Client: The target is an (S)-ureidoglycine aminohydrolase cupin domain-containing protein from Agaricales.

Target sequence: MRLRNWKETVAPTIEDTLRDVHPHTLEEGFHWYAPPGQHVWIKCGDEEGKNVKWRQGTIGGEGDMVFCPMGPFRTYEVYYTVKRKEYKVLMTPGLQPELKPDTPEVRELLRQDGVFI

Starting nanobody: EVQLVESGGGLVQPGGSLRLSCAASGFTFSITTMAWYRQAPGKGRELVAGISDDLITYYADSVKGRFTISRDNAKNTLYLQMNSLRPEDTAVYYCAANQRDYITGGLILHWGQGTLVTVSS

A model of the two together, with the target as the first chain:
């Protein structure tokens, strides 16, 4: 896996996402550009916070910049469905390992973790 | 149930000062990262300043040195001191609370209704 130094970038560029970088584990984050409509995987629970698992989702649009002590980060809208109800959350690729792009490399990691896809 | 109520906006001449306040309720303010955003007419919303629970601060380059963010955890209140105001600071200013969603690990931004700041001669 090849990650940019998170402290040196506020938001990814397209060039950063085109460098064939991918995570080596589901527990690590890596920085990637999340264009609208990109298919993703999100690790989340149901409405009650139970049944935490990897679920399919999609990137909507850019959200607001968010401050945290490590600096401001661009957020992205992530849409996903639980029991036929659609949800939206704001997430930052790389900062939150619970968000992964839907790529062959990520699908292989999910399969190794017991996620049937 | 999260409520954020801004106050202190108004009309001021260039070079003037204003102090914005944001009264917070419905969450544990003392452990929550807080921020001020603004939205000028015809423009997108932008992050102006932020402050963490351990008092690490951030300022946008356009306001650095002129604006000061602070918090009073005993009063559940966030402040923005705005000095040396310029016409380009004219905007609706929003208080925001940045909370982590433990279900998704994602971020939830709670917003106030906003307070208008107009800087005009």
């Amino acid at each position: 896996m090849r990650l940019r130094n998170w402290k040196e970038t506020v938001a990814p560029t397209i060039e950063d996402t085109l460098r064939d970088v991918h995570p080596h584990t589901l527990e690590e984050g890596f920085h990637w550009y999340a264009p609208p409509g990109q298919h993703v995987w999100i690790k989340c629970g149901d409405e009650e916070g139970k049944n935490v698992k990897w679920r399919q989702g999609t990137i909507g649009g850019e959200g607001d910049m968010v401050f945290c002590p490590m600096g401001p980060f661009r957020t992205y809208e992530v849409y996903y469905t639980v029991k036929r109800k659609e949800y939206k959350v704001l997430m930052t690729p790389g900062l939150q390992p619970e968000l992964k792009p839907d790529t062959p490399e990520v699908r292989e990691l999910l399969r190794q973790d017991g996620v049937f896809i | 149930e999260v409520q954020l109520v801004e106050s202190g906006g108004g009309l001021v001449q260039p070079g003037g000062s204003l102090r914005l306040s944001c009264a917070a309720s419905g969450f544990t303010f003392s452990i929550t990262t807080m921020a001020w955003y603004r939205q000028a007419p015809g423009k997108g919303r932008e992050l102006v300043a932020g402050i963490s629970d351990d008092l690490i601060t951030y300022y946008a380059d356009s306001v650095k040195g002129r604006f000061t963010i602070s918090r009073d955890n005993a009063k559940n209140t966030l402040y923005l001191q705005m000095n040396s105001l310029r016409p380009e600071d004219t905007a609706v200013y929003y208080c925001a609370a940045n909370q982590r969603d433990y279900i998704t690990g994602g971020l939830i931004l709670h917003w106030g209704q906003g307070t208008l700041v107009t800087v005009s001669s």

Consultant: Every structure and outcome here comes from prediction, not from measurement.

Client: Numbering sequentially along each chain, how does the nanobody fare with p.Thr57Tyr/p.Asn98Arg?

Consultant: It ranks worse than the start. Originally, Thr57 in CDR2 grazes target Phe67, and Asn98 in CDR3 hydrogen-bonds to that residue's backbone. The variant cannot be placed reliably, so its contacts are unknown and neither replacement can be singled out.

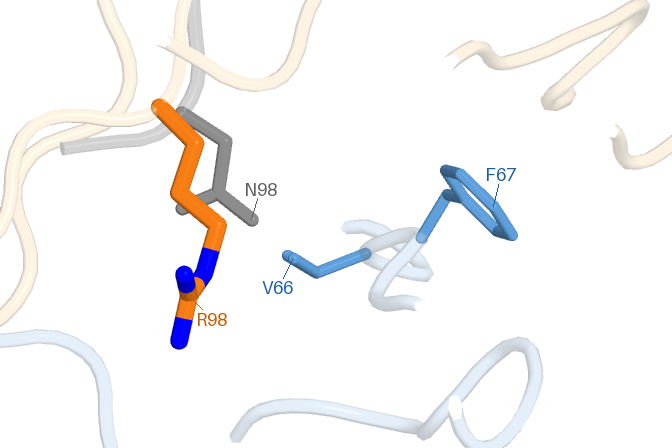
The p.Asn98Arg replacement is laid onto the earlier pose, with the old side chain gray, the new one orange and target Val66 and Phe67 blue. Only one of the repeated predictions is pictured each time, with dashes for its possible hydrogen bonds; some don't hold up in repeat predictions, and the text doesn't count them.

Client: What about p.Ile51Tyr?

Consultant: It is expected to hurt. Ile51 in CDR2 hardly meets target Phe67, so its contacts don't explain why tyrosine leaves the pose uncertain. This position usually faces a nanobody's core, where a large ring may fit poorly.

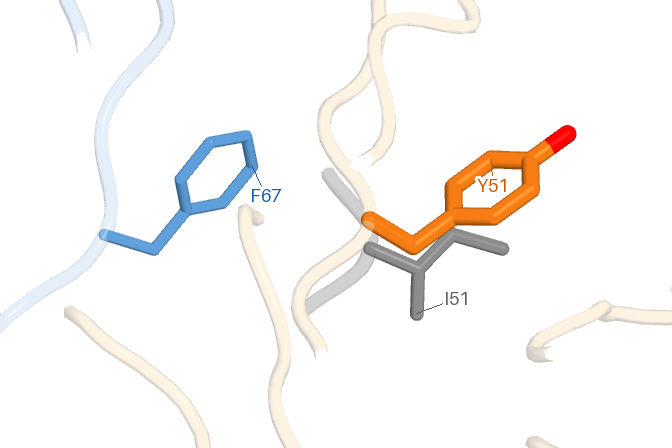
The p.Ile51Tyr replacement appears beside target Phe67.

Client: And p.Thr104Ala/p.Gly106Leu, in CDR3?

Consultant: That variant is less likely to bind, by the model. Thr104 nestles among target Ile42, Cys44, Tyr80 and Val89, while Gly106 skims target Leu90, Met91 and Gln96. No dependable pose emerges afterward. Alanine may underfill the first site, or leucine may crowd the loop.

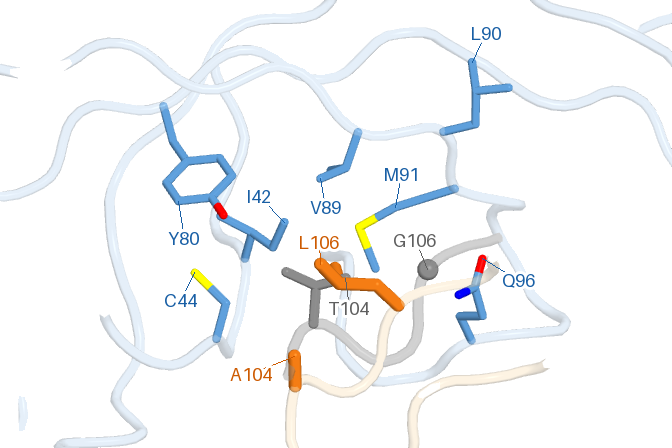
The p.Thr104Ala/p.Gly106Leu pair is shown with target Ile42, Cys44, Tyr80, Val89, Leu90, Met91 and Gln96.

Client: What does p.Ile103Arg do?

Consultant: It is predicted to boost binding greatly, and is carried forward. This CDR3 position keeps its backbone hydrogen bond with target Gly45, but arginine lies against target Glu47 where isoleucine lay against Gly45 and Gly49. A long, polar side chain plausibly suits this acidic loop, although no salt bridge appears. Binder Asp101 and Leu109 also gain contacts with target Val89 and Asp64, respectively.

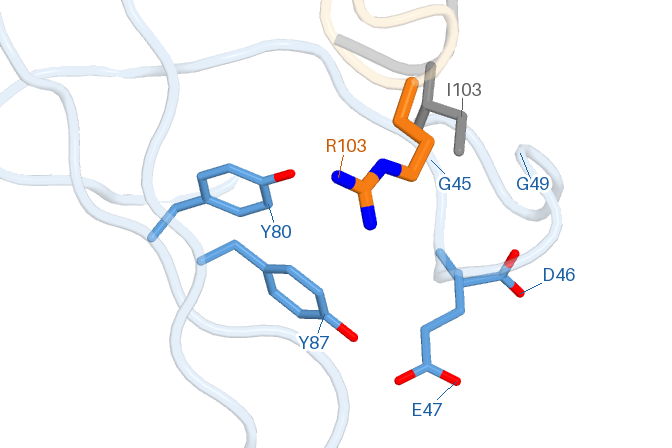
The p.Ile103Arg replacement is shown with target Gly45, Asp46, Glu47 and Gly49.

Client: Building on that, how does p.Tyr102Arg/p.Arg103Thr compare?

Consultant: It ranks worse. Tyr102 in CDR3 brushes target Glu47, Glu48 and Gly49, whereas Arg102 finds no lasting partner. Thr103 touches target Gly45 but lacks the backbone hydrogen bond and the Glu47 contact. Binder Ile56 and Leu109 lose contacts too, and the blame cannot be divided between the replacements.

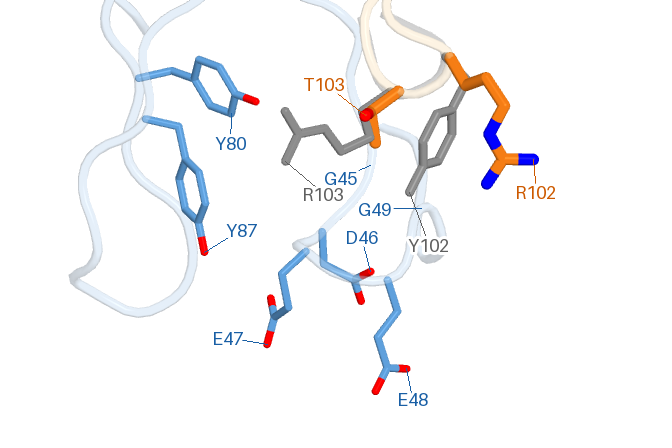
The p.Tyr102Arg/p.Arg103Thr pair appears beside the target stretch from Gly45 to Gly49.

Client: What happens with p.Thr104Tyr/p.Leu109Ile?

Consultant: This is expected to be a weaker binder. Tyr104 retains target Val89 but loses Ile42, Cys44 and Tyr80, perhaps because the ring cannot fit where threonine sits. Further along CDR3, Ile109 keeps target Val66 but gives up leucine's contacts with Asp64 and Leu90. Either loss could matter.

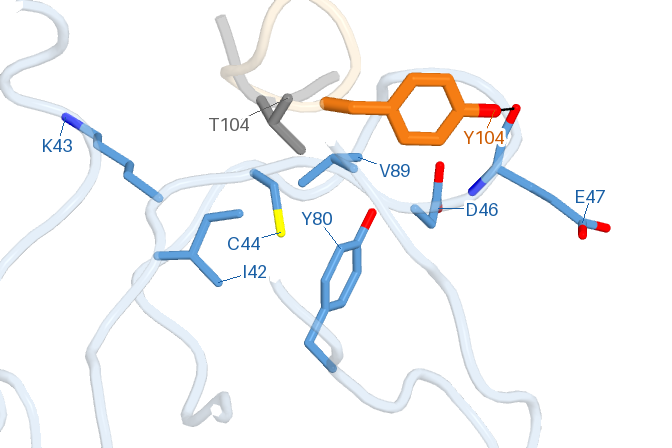
The p.Thr104Tyr replacement is shown with target Ile42, Cys44, Tyr80 and Val89.

Client: And p.Thr57Ser/p.Arg103Tyr?

Consultant: It ranks far worse. Ser57 grazes target Phe67 just as threonine does. Tyr103 rests on target Gly49, without arginine's Gly45 hydrogen bond or Glu47 contact. That makes position 103 the likelier cause, though it isn't isolated. A backbone hydrogen bond from binder Gly105 to target Gln96 appears but does not compensate.

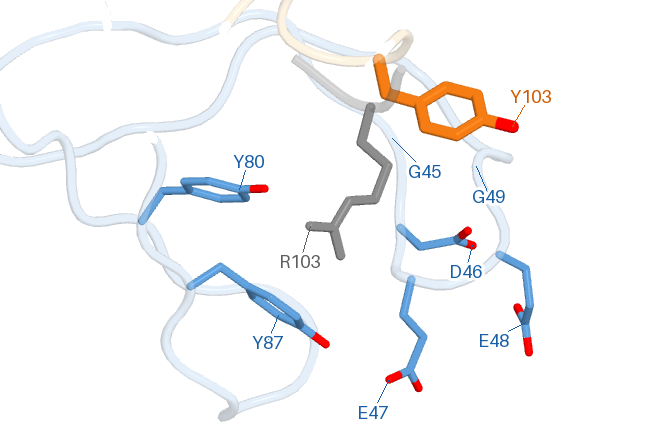
The p.Arg103Tyr replacement appears with target Gly45, Glu47 and Gly49.

Client: How about p.Arg103Val alone?

Consultant: Valine is predicted to diminish binding. It too trades target Gly45 and Glu47 for Gly49, suggesting that a short, branched hydrophobe holds this loop poorly. Binder Asp54 gains a salt bridge with target Lys7, and binder Arg100 meets target Arg4 and Trp6, but binder Leu47, Asp101 and Leu109 all lose contacts.

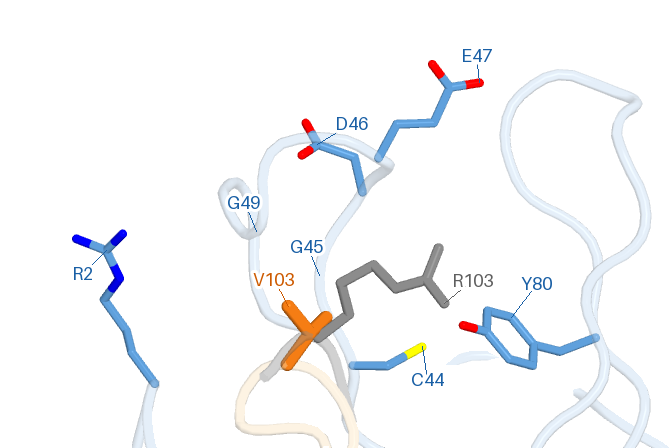
The p.Arg103Val replacement is drawn with target Gly45, Asp46, Glu47 and Gly49.

Client: What is the prediction for p.Gly106Asp?

Consultant: The model makes it far less likely to bind. Gly106 lightly touches target Val89, Leu90, Met91 and Gln96, and with aspartate the nanobody has no trustworthy placement. A charge may be costly beside that largely hydrophobic strand, or the loop may need glycine's small size and flexibility.

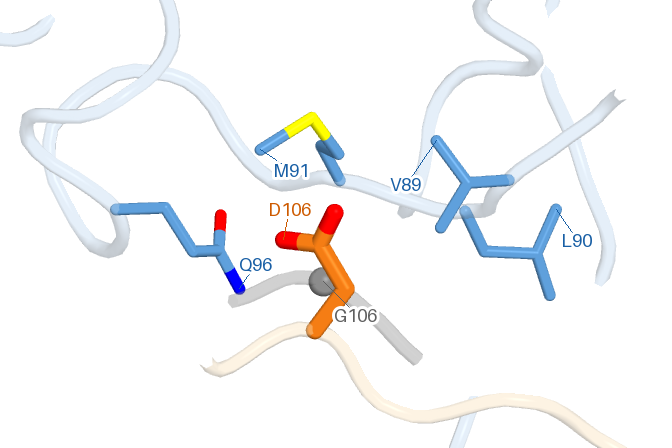
The p.Gly106Asp replacement is laid onto the earlier pose beside target Val89, Leu90, Met91 and Gln96.

Client: And for p.Arg103Asn?

Consultant: It ranks about the same, so Arg103 stays. Asparagine gives up target Glu47 but sits against Cys44 and Gly45, hydrogen-bonding to the latter's backbone. Binder Gly105 also gains a backbone hydrogen bond to target Gln96. Positive charge therefore seems dispensable when a polar residue holds the loop another way.

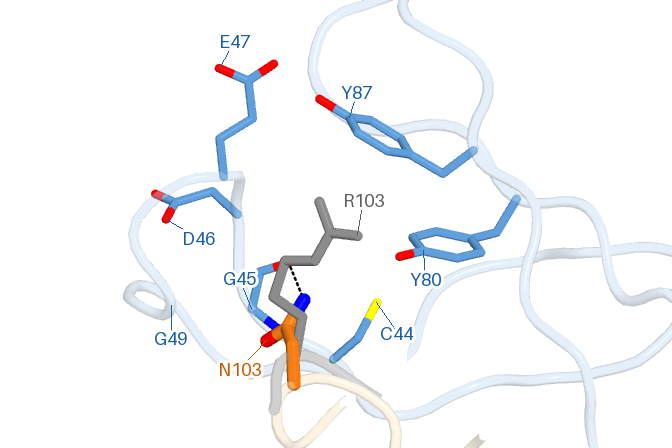
The p.Arg103Asn replacement is shown with target Cys44, Gly45 and Glu47.

Client: How does p.Tyr102Arg/p.Gly105Glu fare?

Consultant: It is expected to be a stronger binder, and becomes the best design so far. Arg102, like tyrosine, only brushes target Glu47 through Gly49. Where Gly105 grazed target Gln96, Glu105 forms a backbone hydrogen bond to it and lies against target Glu98. Binder Asp101 gains a hydrogen bond to target Tyr80, and binder Arg103 adds contacts with target Gly45 and Asp46, while binder Thr104 and Leu107 lose some packing. CDR3 may settle better overall, but neither replacement earns the credit alone.

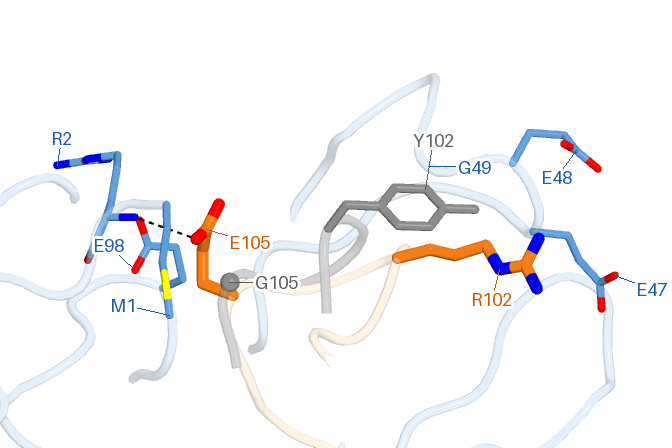
The p.Tyr102Arg/p.Gly105Glu pair appears with target Glu47, Glu48, Gly49 and Glu98.

Client: From there, what about p.Ser52Gln/p.Gly106Met?

Consultant: The pair is expected to hurt badly. The nanobody adopts a different pose: Gln52 in CDR2 meets target Met65, replacing serine's faint contacts with Phe67 and Pro69, while Met106 leaves the target strand around Leu90 and just reaches His31. Added bulk at either position may be incompatible with the earlier fit.

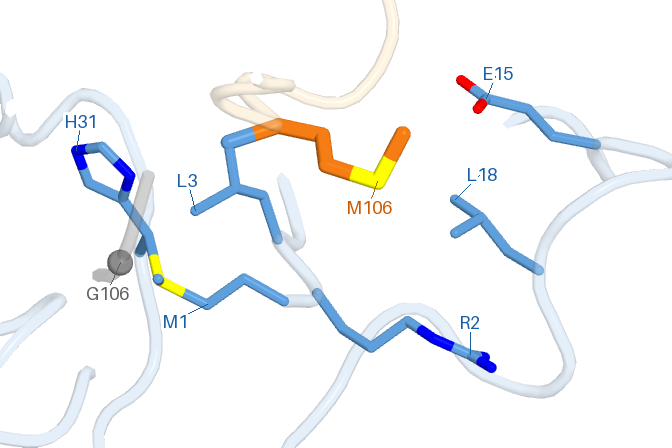
The p.Gly106Met replacement is shown near target Glu15, Leu18 and His31, with the old binder laid onto the new pose.

Client: What does p.Tyr58Trp do?

Consultant: It ranks worse. Either ring at this CDR2 position rests against target Phe67 and Pro72, so the contacts don't explain the preference for tyrosine.

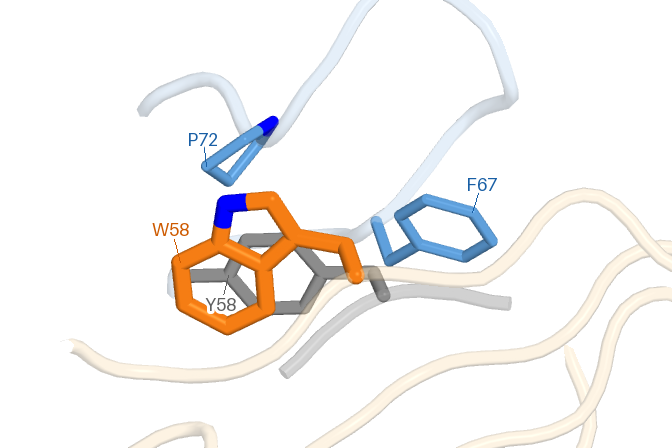
The p.Tyr58Trp replacement appears with target Phe67 and Pro72.

Client: And p.Arg103Ile, restoring the starting residue?

Consultant: That is predicted to diminish binding sharply. In the best design so far, Arg103 touches target Gly45, Asp46, Glu47, Tyr80 and Tyr87, with hydrogen bonds to Tyr80 and the Gly45 backbone. Isoleucine keeps only the packing against Gly45 and Glu47. Binder Thr104 and Leu107 recover contacts, but binder Asp101 loses its bond to target Tyr80. Arginine's reach and polarity again appear valuable.

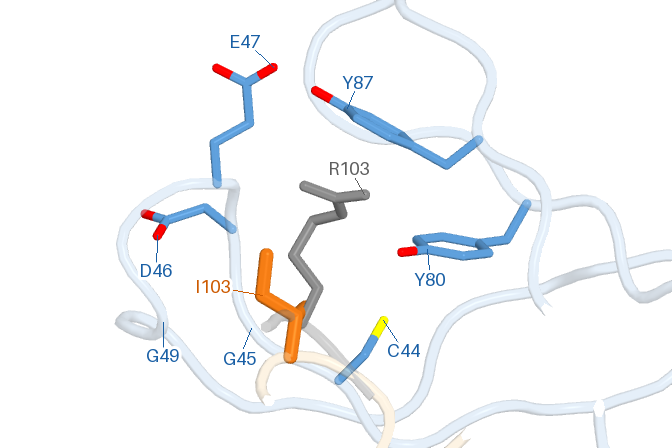
The p.Arg103Ile replacement is drawn with target Gly45, Asp46, Glu47, Tyr80 and Tyr87.

Client: How does p.Arg102Tyr/p.Gly106Pro compare?

Consultant: It is expected to be a much weaker binder. The pose shifts, taking position 102 from the target's acidic loop to its Cys68, Pro69 and Leu95. Pro106 presses on target Val89, which glycine only skimmed, and binder Asp101 loses target Tyr80 and Val89. Since Tyr102 is tolerated in earlier designs, proline's rigid backbone is the likelier cause, though unproven.

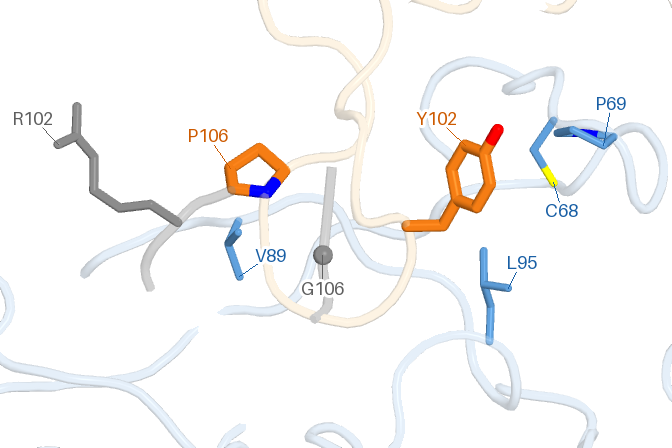
The p.Arg102Tyr/p.Gly106Pro pair appears with target Cys68, Pro69, Val89 and Leu95, with the old binder laid onto the new pose.

Client: What about p.Ser52Thr/p.Leu109Tyr?

Consultant: It ranks far worse. Ser52 only grazes target Phe67 and Pro69, whereas Leu109 fits against target Asp64, Val66 and Leu90. Tyrosine may be too large there, but the variant's pose is too uncertain to tell, and threonine could contribute.

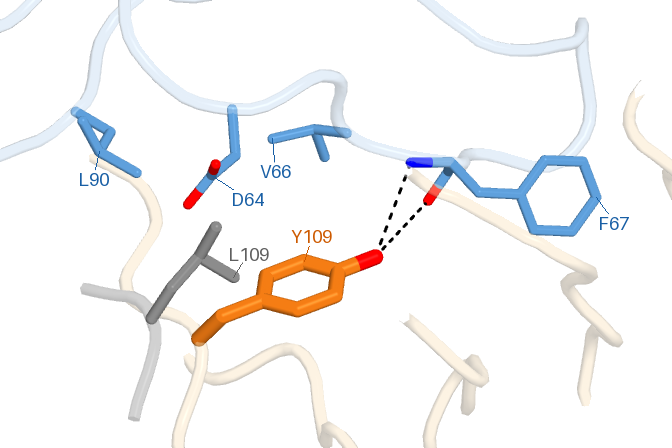
The p.Leu109Tyr replacement is shown with target Asp64, Val66, Phe67 and Leu90.

Client: And p.Asn98Leu/p.Leu107Phe?

Consultant: Together they are expected to help, and both are kept. Leu98 exchanges asparagine's hydrogen bond to the target Phe67 backbone for packing against Val66. Phe107, also in CDR3, preserves the backbone pairing with target Leu90 and adds Val66 and Leu95. Binder Thr104 regains target Val89, while binder Asp101 and Arg103 lose their hydrogen bonds to target Tyr80. Fuller coverage of the hydrophobic patch plausibly outweighs those losses, though each replacement's share is unknown.

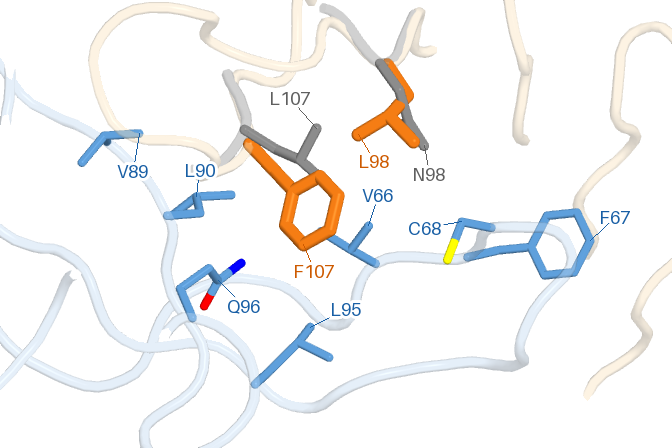
The p.Asn98Leu/p.Leu107Phe pair is drawn with target Val66, Phe67, Leu90 and Leu95.

Client: Which design is best overall?

Consultant: The one carrying p.Asn98Leu/p.Tyr102Arg/p.Ile103Arg/p.Gly105Glu/p.Leu107Phe. It ranks far better than the start, and its interface is predicted with confidence.

Final nanobody: EVQLVESGGGLVQPGGSLRLSCAASGFTFSITTMAWYRQAPGKGRELVAGISDDLITYYADSVKGRFTISRDNAKNTLYLQMNSLRPEDTAVYYCAALQRDRRTEGFILHWGQGTLVTVSS

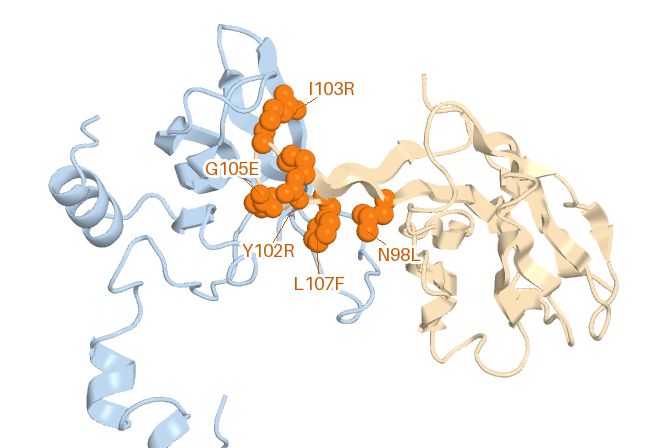
The whole final complex shows the target in pale blue and the binder in pale orange, with side chains that differ from the start as orange spheres.

Client: So what does this target want from a binder?

Consultant: The predictions favor hydrophobic CDR3 side chains, Leu98, Phe107 and Leu109, over the target patch of Val66, Leu90 and Leu95, with compact Thr104 against target Ile42, Cys44, Tyr80 and Val89. At binder position 103, beside the acidic loop, they favor arginine, with polar asparagine comparable where tried. Backbone hydrogen bonds tie binder positions 103, 105 and 107 to target Gly45, Gln96 and Leu90.

Outside CDR3, binder Thr33, Leu47 and Tyr58 surround target Phe67, binder Tyr37 bonds to the target Met65 backbone, and binder Arg45 and Trp111 meet target Asp64, the arginine through a salt bridge. Of these, only Tyr58 is tested by a replacement.

The predictions argue against isoleucine or valine at binder position 103, tyrosine at 51 and tryptophan at 58. They also favor keeping Gly106 and avoiding bulky rings at 104 and 109, although most of that evidence comes from paired replacements.